Binder design against a PepSY domain-containing protein from Pasteurella atlantica

Target sequence: MEEGDLAGSIKVVEKFSTEKAMLNRIWNLKEVQASNQYVVNKSNGKRKLKLLISKSPSKKENTDYCIKVVEDNGTNYVTHYNFVIYPESGKIMYLDVITGEEIELTDWRKSQDQ

Starting binder sequence: QRFVSERRIRQIRDLVRRENARLRRRLEAGEIVTERVFDPDANGNIVPVTFPRALTDEQIENNVRLPVEFLRQ

Predicted complex (target, then binder):
């Protein structure tokens, strides 16, 4: 392995390790777990949720992750939720992709409890 | 209980159609379309998943219905 490859591999590994941590935080949100249980039950275990990384941090433009919570239908993924994670602070925001608004998790949760 | 208005449903449908049109254009241009996916049950790893074709109109409608049905649950 060349020195350049090793240095690049170290950066990539650290980024993916951070990605898994962020993905697990999204996966463990109570709303995501409840949605997954609903989909699994409705489909008799044949379908489930997964996470799609639609945006990740880069040196050029992005400082955040955009994570879609999706259901696999065999040809594409149906999006149930969109979240933004800011890795420096660990902050998670709900993303309304229709309006582009990032909403605090607590505010989003309150809006669902009517 | 959460309401999902007819306007919101139309906006979701429009979004799905736009995303599908973008996918179709990429495929027609010869691109192999791959997304990075995390499956917490399979292995906890991030794996590439390839999308070989765009949705039909029927599949689009089914993809709009599923999120709406869940929100009303």
């Amino acid at each position: 392995m060349e020195e350049g490859d090793l240095a690049g591999s170290i950066k990539v590994v650290e980024k993916f390790s951070t990605e898994k941590a962020m993905l697990n935080r999204i996966w463990n949100l109570k709303e995501v777990q409840a949605s997954n249980q609903y989909v699994v039950n409705k489909s008799n275990g044949k379908r489930k949720l997964k996470l799609l990384i639609s945006k990740s941090p880069s040196k050029k433009e992005n400082t955040d992750y955009c994570i879609k919570v999706v259901e696999d239908n065999g040809t594409n993924y149906v999006t149930h939720y969109n979240f933004v994670i800011y890795p420096e602070s660990g902050k998670i925001m709900y993303l309304d992709v229709i309006t582009g608004e990032e909403i605090e998790l607590t505010d989003w949760r309150k809006s669902q409890d009517q | 209980q959460r309401f999902v208005s007819e306007r919101r449903i139309r906006q979701i449908r429009d979004l799905v159609r736009r995303e599908n049109a973008r996918l179709r254009r990429r495929l027609e241009a010869g691109e192999i379309v791959t997304e990075r996916v995390f499956d917490p049950d399979a292995n906890g790893n991030i794996v590439p998943v390839t999308f070989p074709r765009a949705l039909t109109d029927e599949q689009i409608e089914n993809n709009v219905r599923l999120p709406v049905e869940f929100l009303r649950q």

All structures and effects here come from comparing computed models, and none has been measured.

1. F38I in the binder is predicted to weaken binding greatly. F38 lies in the binder's first strand, where it rests against target L23 and L51 and forms a backbone hydrogen bond with L51. Isoleucine keeps all of this and also reaches target I53, which binder I46 stops touching. These modest changes do not explain so large a drop, and the starting design remains the current lead.

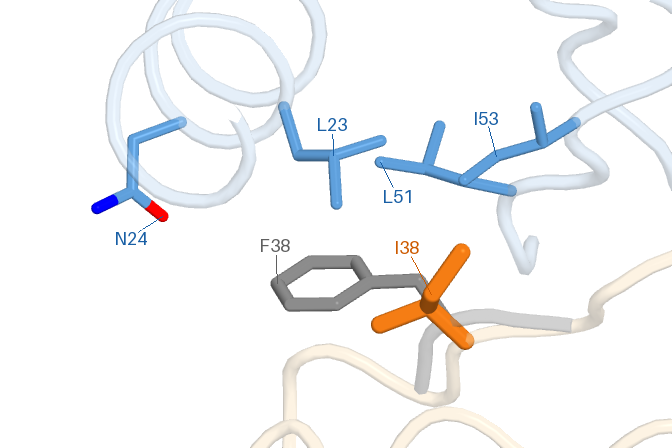
F38I beside target L23, L51 and I53, with the old side chain in gray, the new one in orange and target residues in blue. Each close-up shows one of several predicted models, with close polar atoms joined by dashes; a bond that most other predictions lack is treated as absent in the text.

2. The F38V/I46Y/P67V variant, modelled with the target, is seemingly a stronger binder and becomes the current lead. V38 keeps target L23 and the backbone bond but loses side-chain packing on L51, which binder P40 picks up. In a loop, Y46 gives up isoleucine's contacts with target L23 and I53. V67, in the second helix, only grazes target V78, T79 and H80. Binder R36 gains a hydrogen bond to target S56, and binder L66 meets target N73. Removing a proline may steady the helix, but the candidate isolates no single replacement.

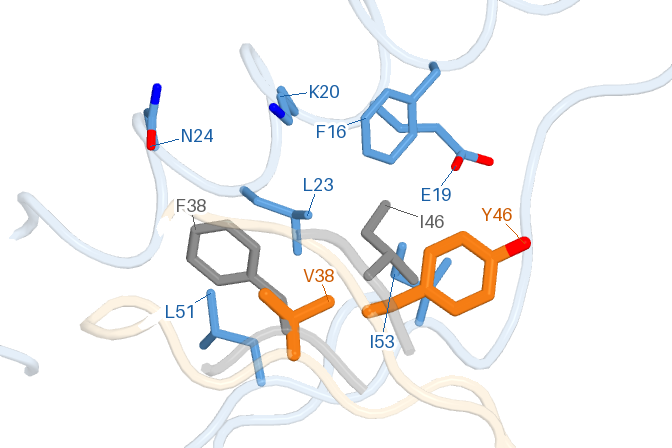
F38V and I46Y, with target residues including E19, L23, L51 and I53.

3. Carrying N45D, the binder is predicted to bind about as well as the current lead, which stays in place. Neither asparagine nor aspartate at this loop position makes lasting contact with the target, so the added negative charge apparently finds no partner.

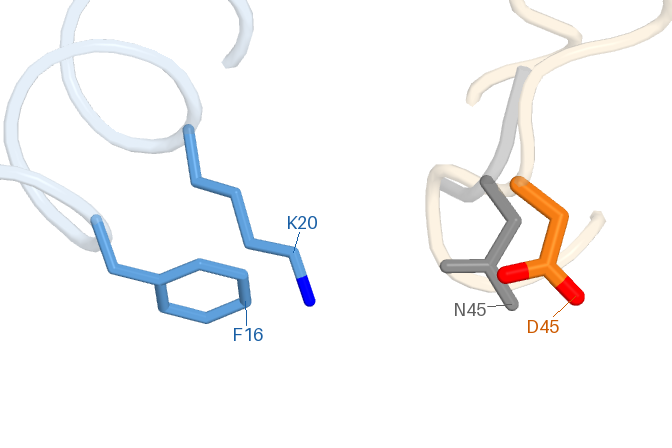
N45D with target F16 and K20.

4. P40I/V49E/N63L is predicted to weaken binding greatly and is dropped. In the current lead, loop residue P40 lies against target W27 and L51, V49 in the second strand meets target Y77, and N63 in the second helix hydrogen-bonds to target N73 and N76. The candidate cannot be placed reliably on the target, so its contacts are unknown. A looser loop, a charge beside an aromatic ring or the missing amide could each contribute.

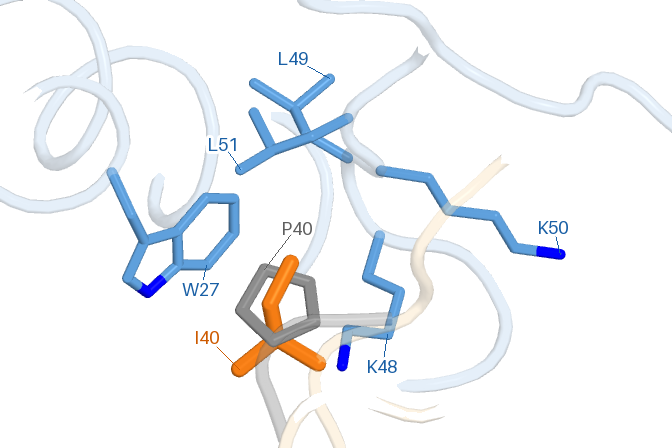
P40I with target W27 and the stretch from K48 to L51.

5. The P52F variant is seemingly no different as a binder when modelled, and is not kept. This loop position holds no contact with the target before or after, so the ring adds nothing to the interface. Binder R8 leaves target I98 at little apparent cost.

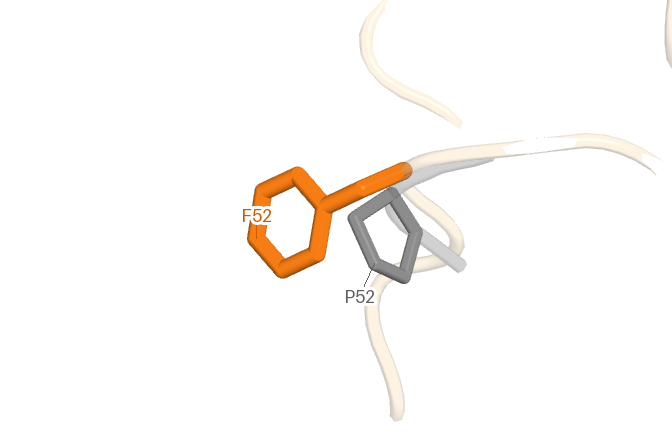
P52F, with no target residue near enough to be drawn.

6. With V67R, the binder is expected to bind more strongly, and it takes over as the current lead. Where valine only brushed the surface, arginine settles against target V78 and T79. No salt bridge appears, so the benefit probably comes from the reach of its long side chain and perhaps its greater ease in a helix. The gain comes despite binder R8 losing target I98.

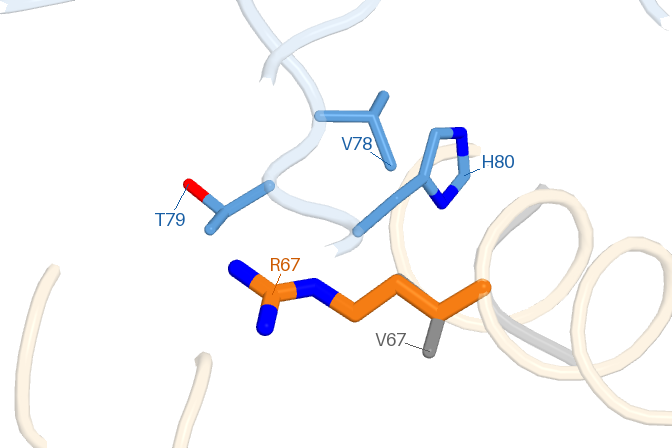
V67R with target V78, T79 and H80.

7. V37S/L66W/F70Y is predicted to weaken binding and is set aside. In the second helix, W66 extends its contacts to target R47 and E71, and Y70 adds hydrogen bonds to target S35 and Y81. Binder Y46 also engages target E19 and L23. In the first strand, however, S37 gives up valine's close fit against target K50, L52 and Y77, while binder E35 loses target L52 and binder R67 loses target V78. The lost packing may outweigh the new bonds, though the replacements cannot be judged separately.

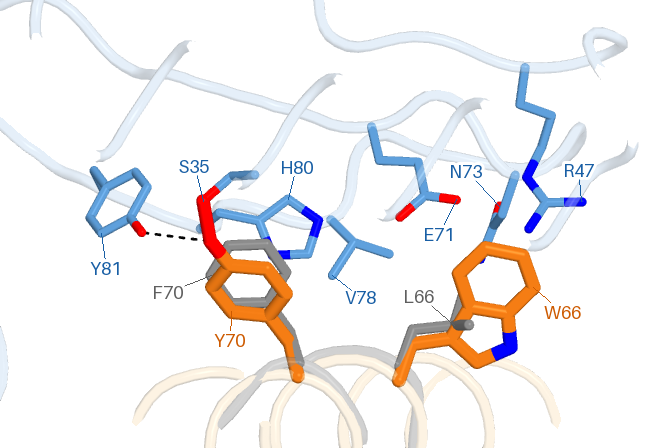
F70Y and L66W, with target residues including S35, R47, E71, V78 and Y81.

8. Modelled with the target, the N63Q variant is seemingly a much weaker binder, so N63 stays. Glutamine still lies against target V78, but it hydrogen-bonds to the backbone of target Y77 where asparagine bonded to N76. The amide is the same and the side chain only one carbon longer, which suggests that this site needs a precisely placed polar group.

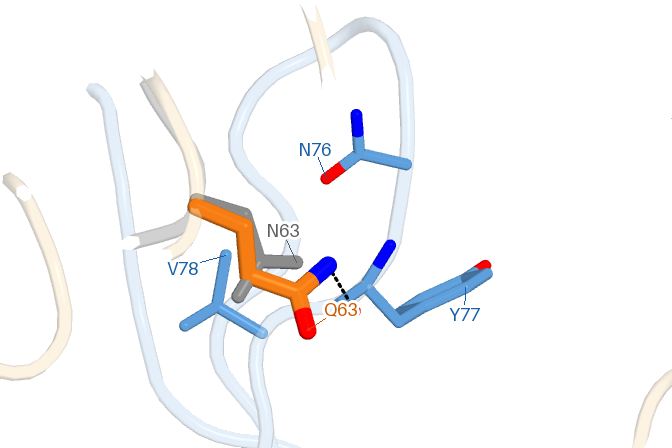
N63Q with target N76, Y77 and V78.

9. Carrying N63M, the binder is predicted to be much weaker than the current lead, and the replacement is discarded. Methionine keeps target V78 but cannot replace the hydrogen bond to N76. The binder shifts: its E19 finds target T79, its R2 loses the backbone of target Q112, and its Q11 and L15 leave target I98. N63 may therefore help set the position of the whole binder.

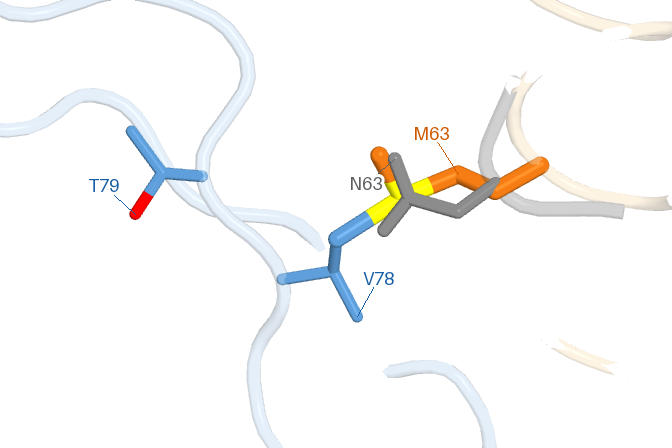
N63M with target V78 and T79, the old binder laid onto the new pose.

10. R2N/P40V/N63W is predicted to weaken binding sharply and is not carried forward. N2, near the binder's N terminus, loses the bond to target Q112, which binder R8 now engages. V40 keeps proline's partners, target W27 and L51. W63 spreads over target V78, T79 and H80 without bonding to N76. The binder moves, and its R36 loses both packing and backbone pairing with target I53. Given candidates 8 and 9, N63W is the likeliest cause, although it is not isolated here.

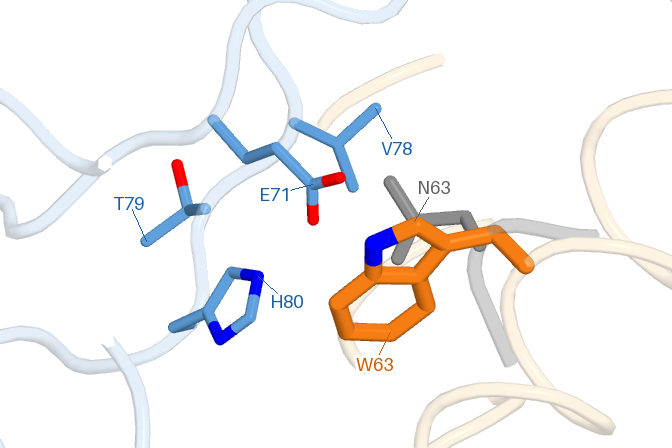
N63W with target E71, V78, T79 and H80, the old binder laid onto the new pose.

11. The Y46I variant is seemingly a stronger binder in the model and becomes the current lead. Tyrosine had no lasting contact, whereas the restored isoleucine fits against target E19, L23 and I53, although binder P40 loses target L51. A compact aliphatic side chain appears to suit this largely nonpolar patch better than a polar-tipped ring. Candidate 2 thus probably improved in spite of I46Y.

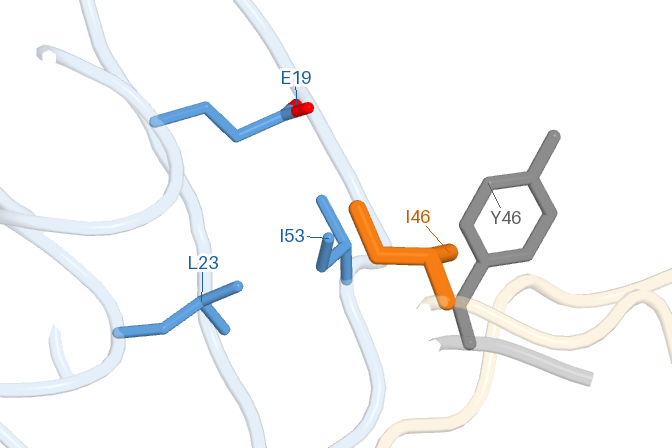
Y46I with target E19, L23 and I53.

12. With V37Y, the binder is expected to bind more weakly than the current lead, so valine stays. Tyrosine keeps target L52 and Y77 and reaches V70, but loses K50. Binder D39 also comes off target K50, and binder I46 off target E19. The ring may be too bulky for the strand to sit as it did.

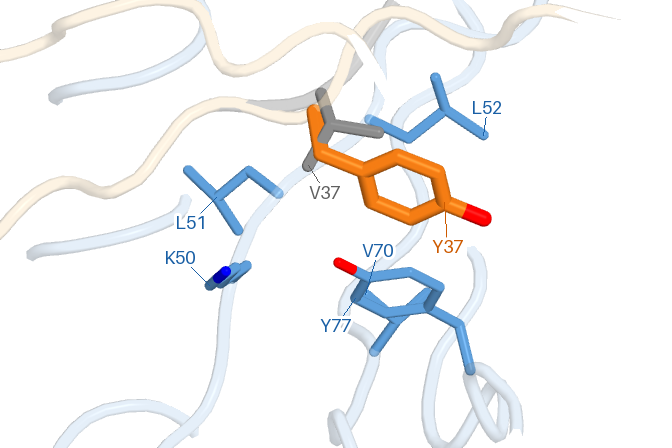
V37Y with target K50, L52, V70 and Y77.

13. V38L is predicted to leave binding about as it is, and is not adopted. Leucine, like valine, touches target L23 and keeps the backbone bond to L51. Elsewhere, binder E19 gains a salt bridge with target K68 and binder V49 meets target Y77, while binder F70 loses target V39. The site seems to accept either side chain, which leaves the earlier result with isoleucine unexplained.

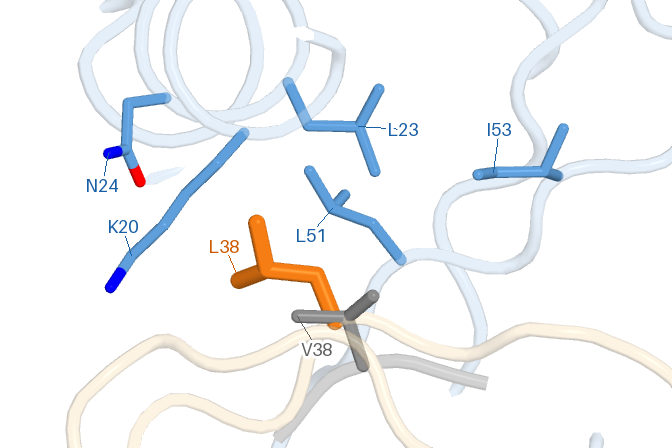
V38L with target residues including L23, L51 and I53.

14. The modelled E35R variant is seemingly no different as a binder, and the current lead stands. Both residues lie against target L52 from the first strand. Since reversing the charge matters so little, the contact probably uses the nonpolar stem that the two side chains share.

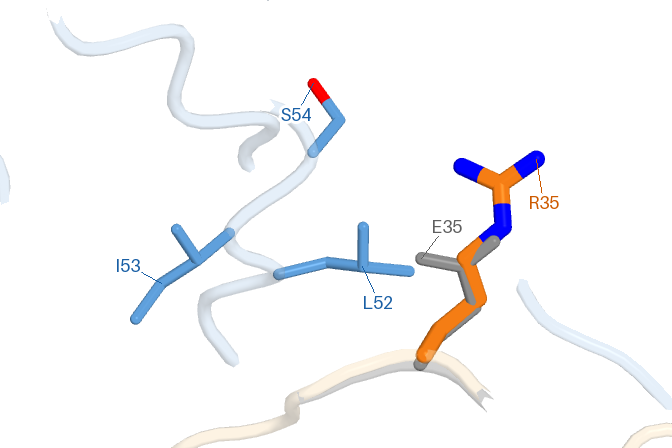
E35R with target L52, I53 and S54.

15. Carrying R67P, the binder is predicted to be far weaker, so arginine is retained. Proline only skims target E71 and V78, and the binder shifts. Its N63 loses the bond to target N76, its L66 leaves target N73 and its I46 leaves target E19. Proline lacks the backbone hydrogen that a helix uses and may distort this one. That also hints that removing P67 helped candidate 2.

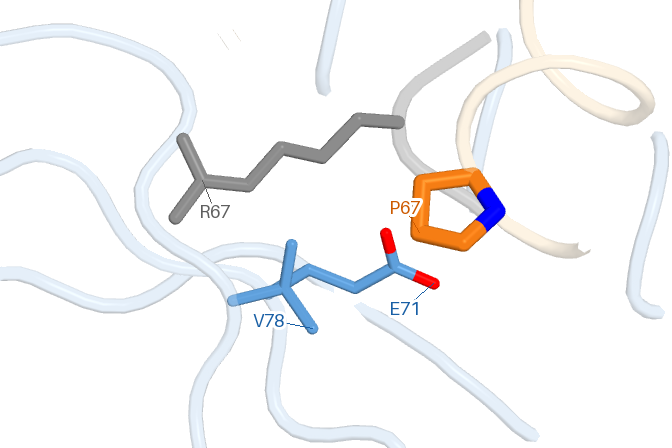
R67P with target E71 and V78, the old binder laid onto the new pose.

16. N43G is predicted to have little effect on binding and is left out. Asparagine in this loop has no lasting partner, and glycine comes only into marginal contact with target K20. The position seems to contribute little to the interface.

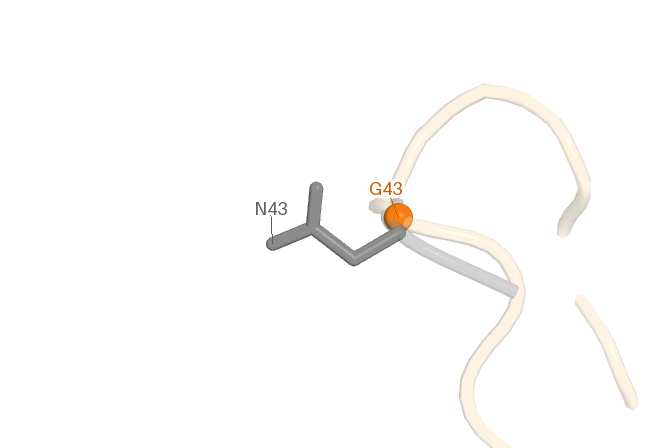
N43G, with no target residue near enough to be drawn.

17. The L15M/V49A/F70Q variant, as modelled, is seemingly a weaker binder and is dropped. M15 in the first helix keeps target V97, and A49 is as loosely placed against target Y77 as valine was. Q70 hydrogen-bonds to target S35 and still touches H80, but loses the phenyl ring's contacts with V39 and Y81. Binder I46 also comes away from target E19, L23 and I53. Either loss of packing could matter, and no one replacement can be blamed.

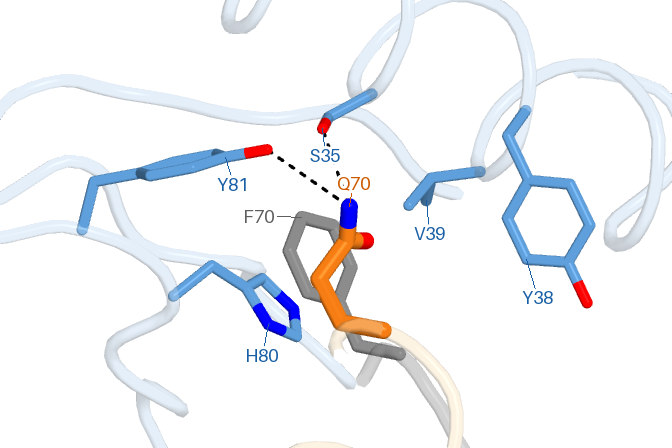
F70Q with target S35, Y38, V39, H80 and Y81.

18. With Q59V/L66I/E69M, all in the second helix, the binder is expected to be much weaker, and the current lead is unchanged. V59 sits more firmly on target T75, and I66 keeps target N73 and V78, but M69 cannot form glutamate's salt bridge with target K42. Binder F51 and L55 lose target Y77 and N76 respectively. A new salt bridge from binder R8 to target D96 does not compensate. The lost charge pair and the addition of β-branched residues to a helix are both plausible causes.

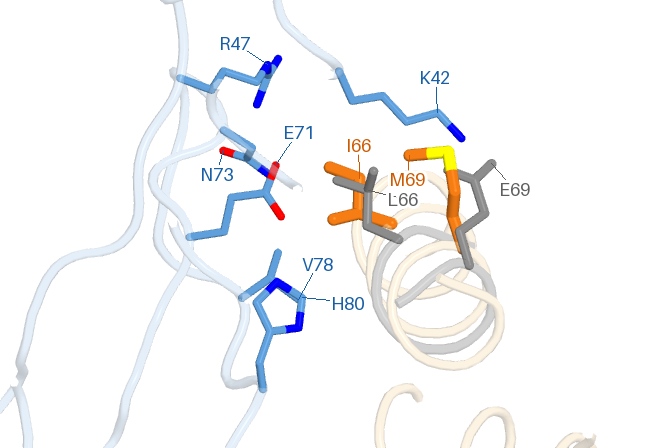
L66I and E69M, with target residues including K42, N73 and V78.

19. Q11M/N62A/N63M is predicted to weaken binding greatly and is not kept. M11 loosens the first helix's contact with target I98, and A62 loses a faint one with target N73. M63 stays on target V78 but forfeits the hydrogen bonds to N76 and the Y77 backbone. Binder I46 and L66 also lose some packing. N63M alone caused a large drop in candidate 9, so it may well be enough here.

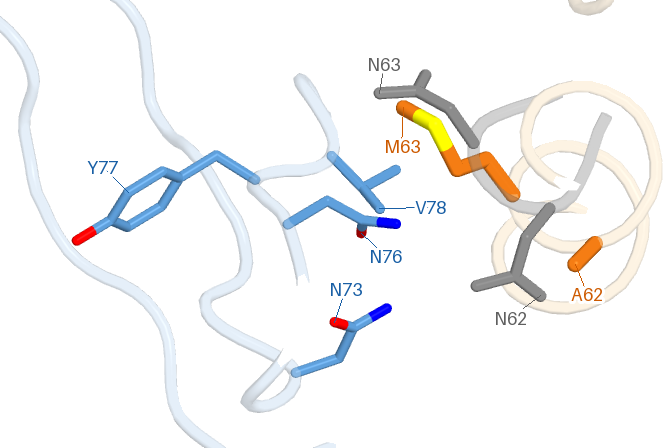
N63M and N62A with target N73, N76, Y77 and V78.

The best design overall is candidate 11, which differs from the start by F38V/P67R. It is predicted to bind much more strongly than the starting design, with a confidently modelled interface.

Final binder sequence: QRFVSERRIRQIRDLVRRENARLRRRLEAGEIVTERVVDPDANGNIVPVTFPRALTDEQIENNVRLRVEFLRQ

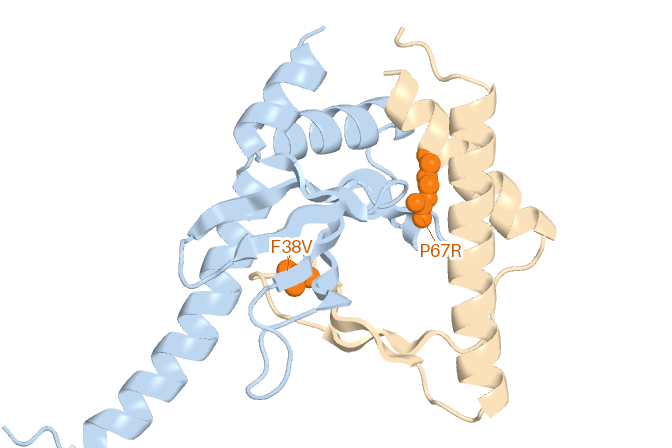
The whole final complex, with the target in pale blue, the binder in pale orange and side chains that differ from the start as orange spheres.

The predictions favor a binder that pairs a strand with the target and lays a helix across target V78. In the strand, binder R36 and V38 make backbone bonds to target I53 and L51, and R36 also pairs with target E19. Valine is favored at binder position 37, against target K50, L52 and Y77. Valine or leucine serves at 38, and isoleucine at 46 covers target L23 and I53. Binder D39 and D41 supply negative charges for target K48, while P40 rests on target W27, though none of these is varied alone.

In the helix, the clearest preference is for asparagine at binder position 63, bonded to target N76 and the Y77 backbone. Every candidate that replaces it is predicted to be far weaker, even with glutamine. Arginine is the best residue tried at 67, reaching target V78 and T79. Leucine at 66, glutamate at 69 opposite target K42, and phenylalanine at 70 against target V39, H80 and Y81 also look worth keeping, although that evidence comes only from combined replacements.

The predictions argue against proline at binder position 67, tyrosine at 37 or 46, isoleucine at 38, and trading nonpolar packing for extra hydrogen bonds. The replacements tried at binder positions 35, 43, 45 and 52 make little difference, so these appear to be the freest places to vary.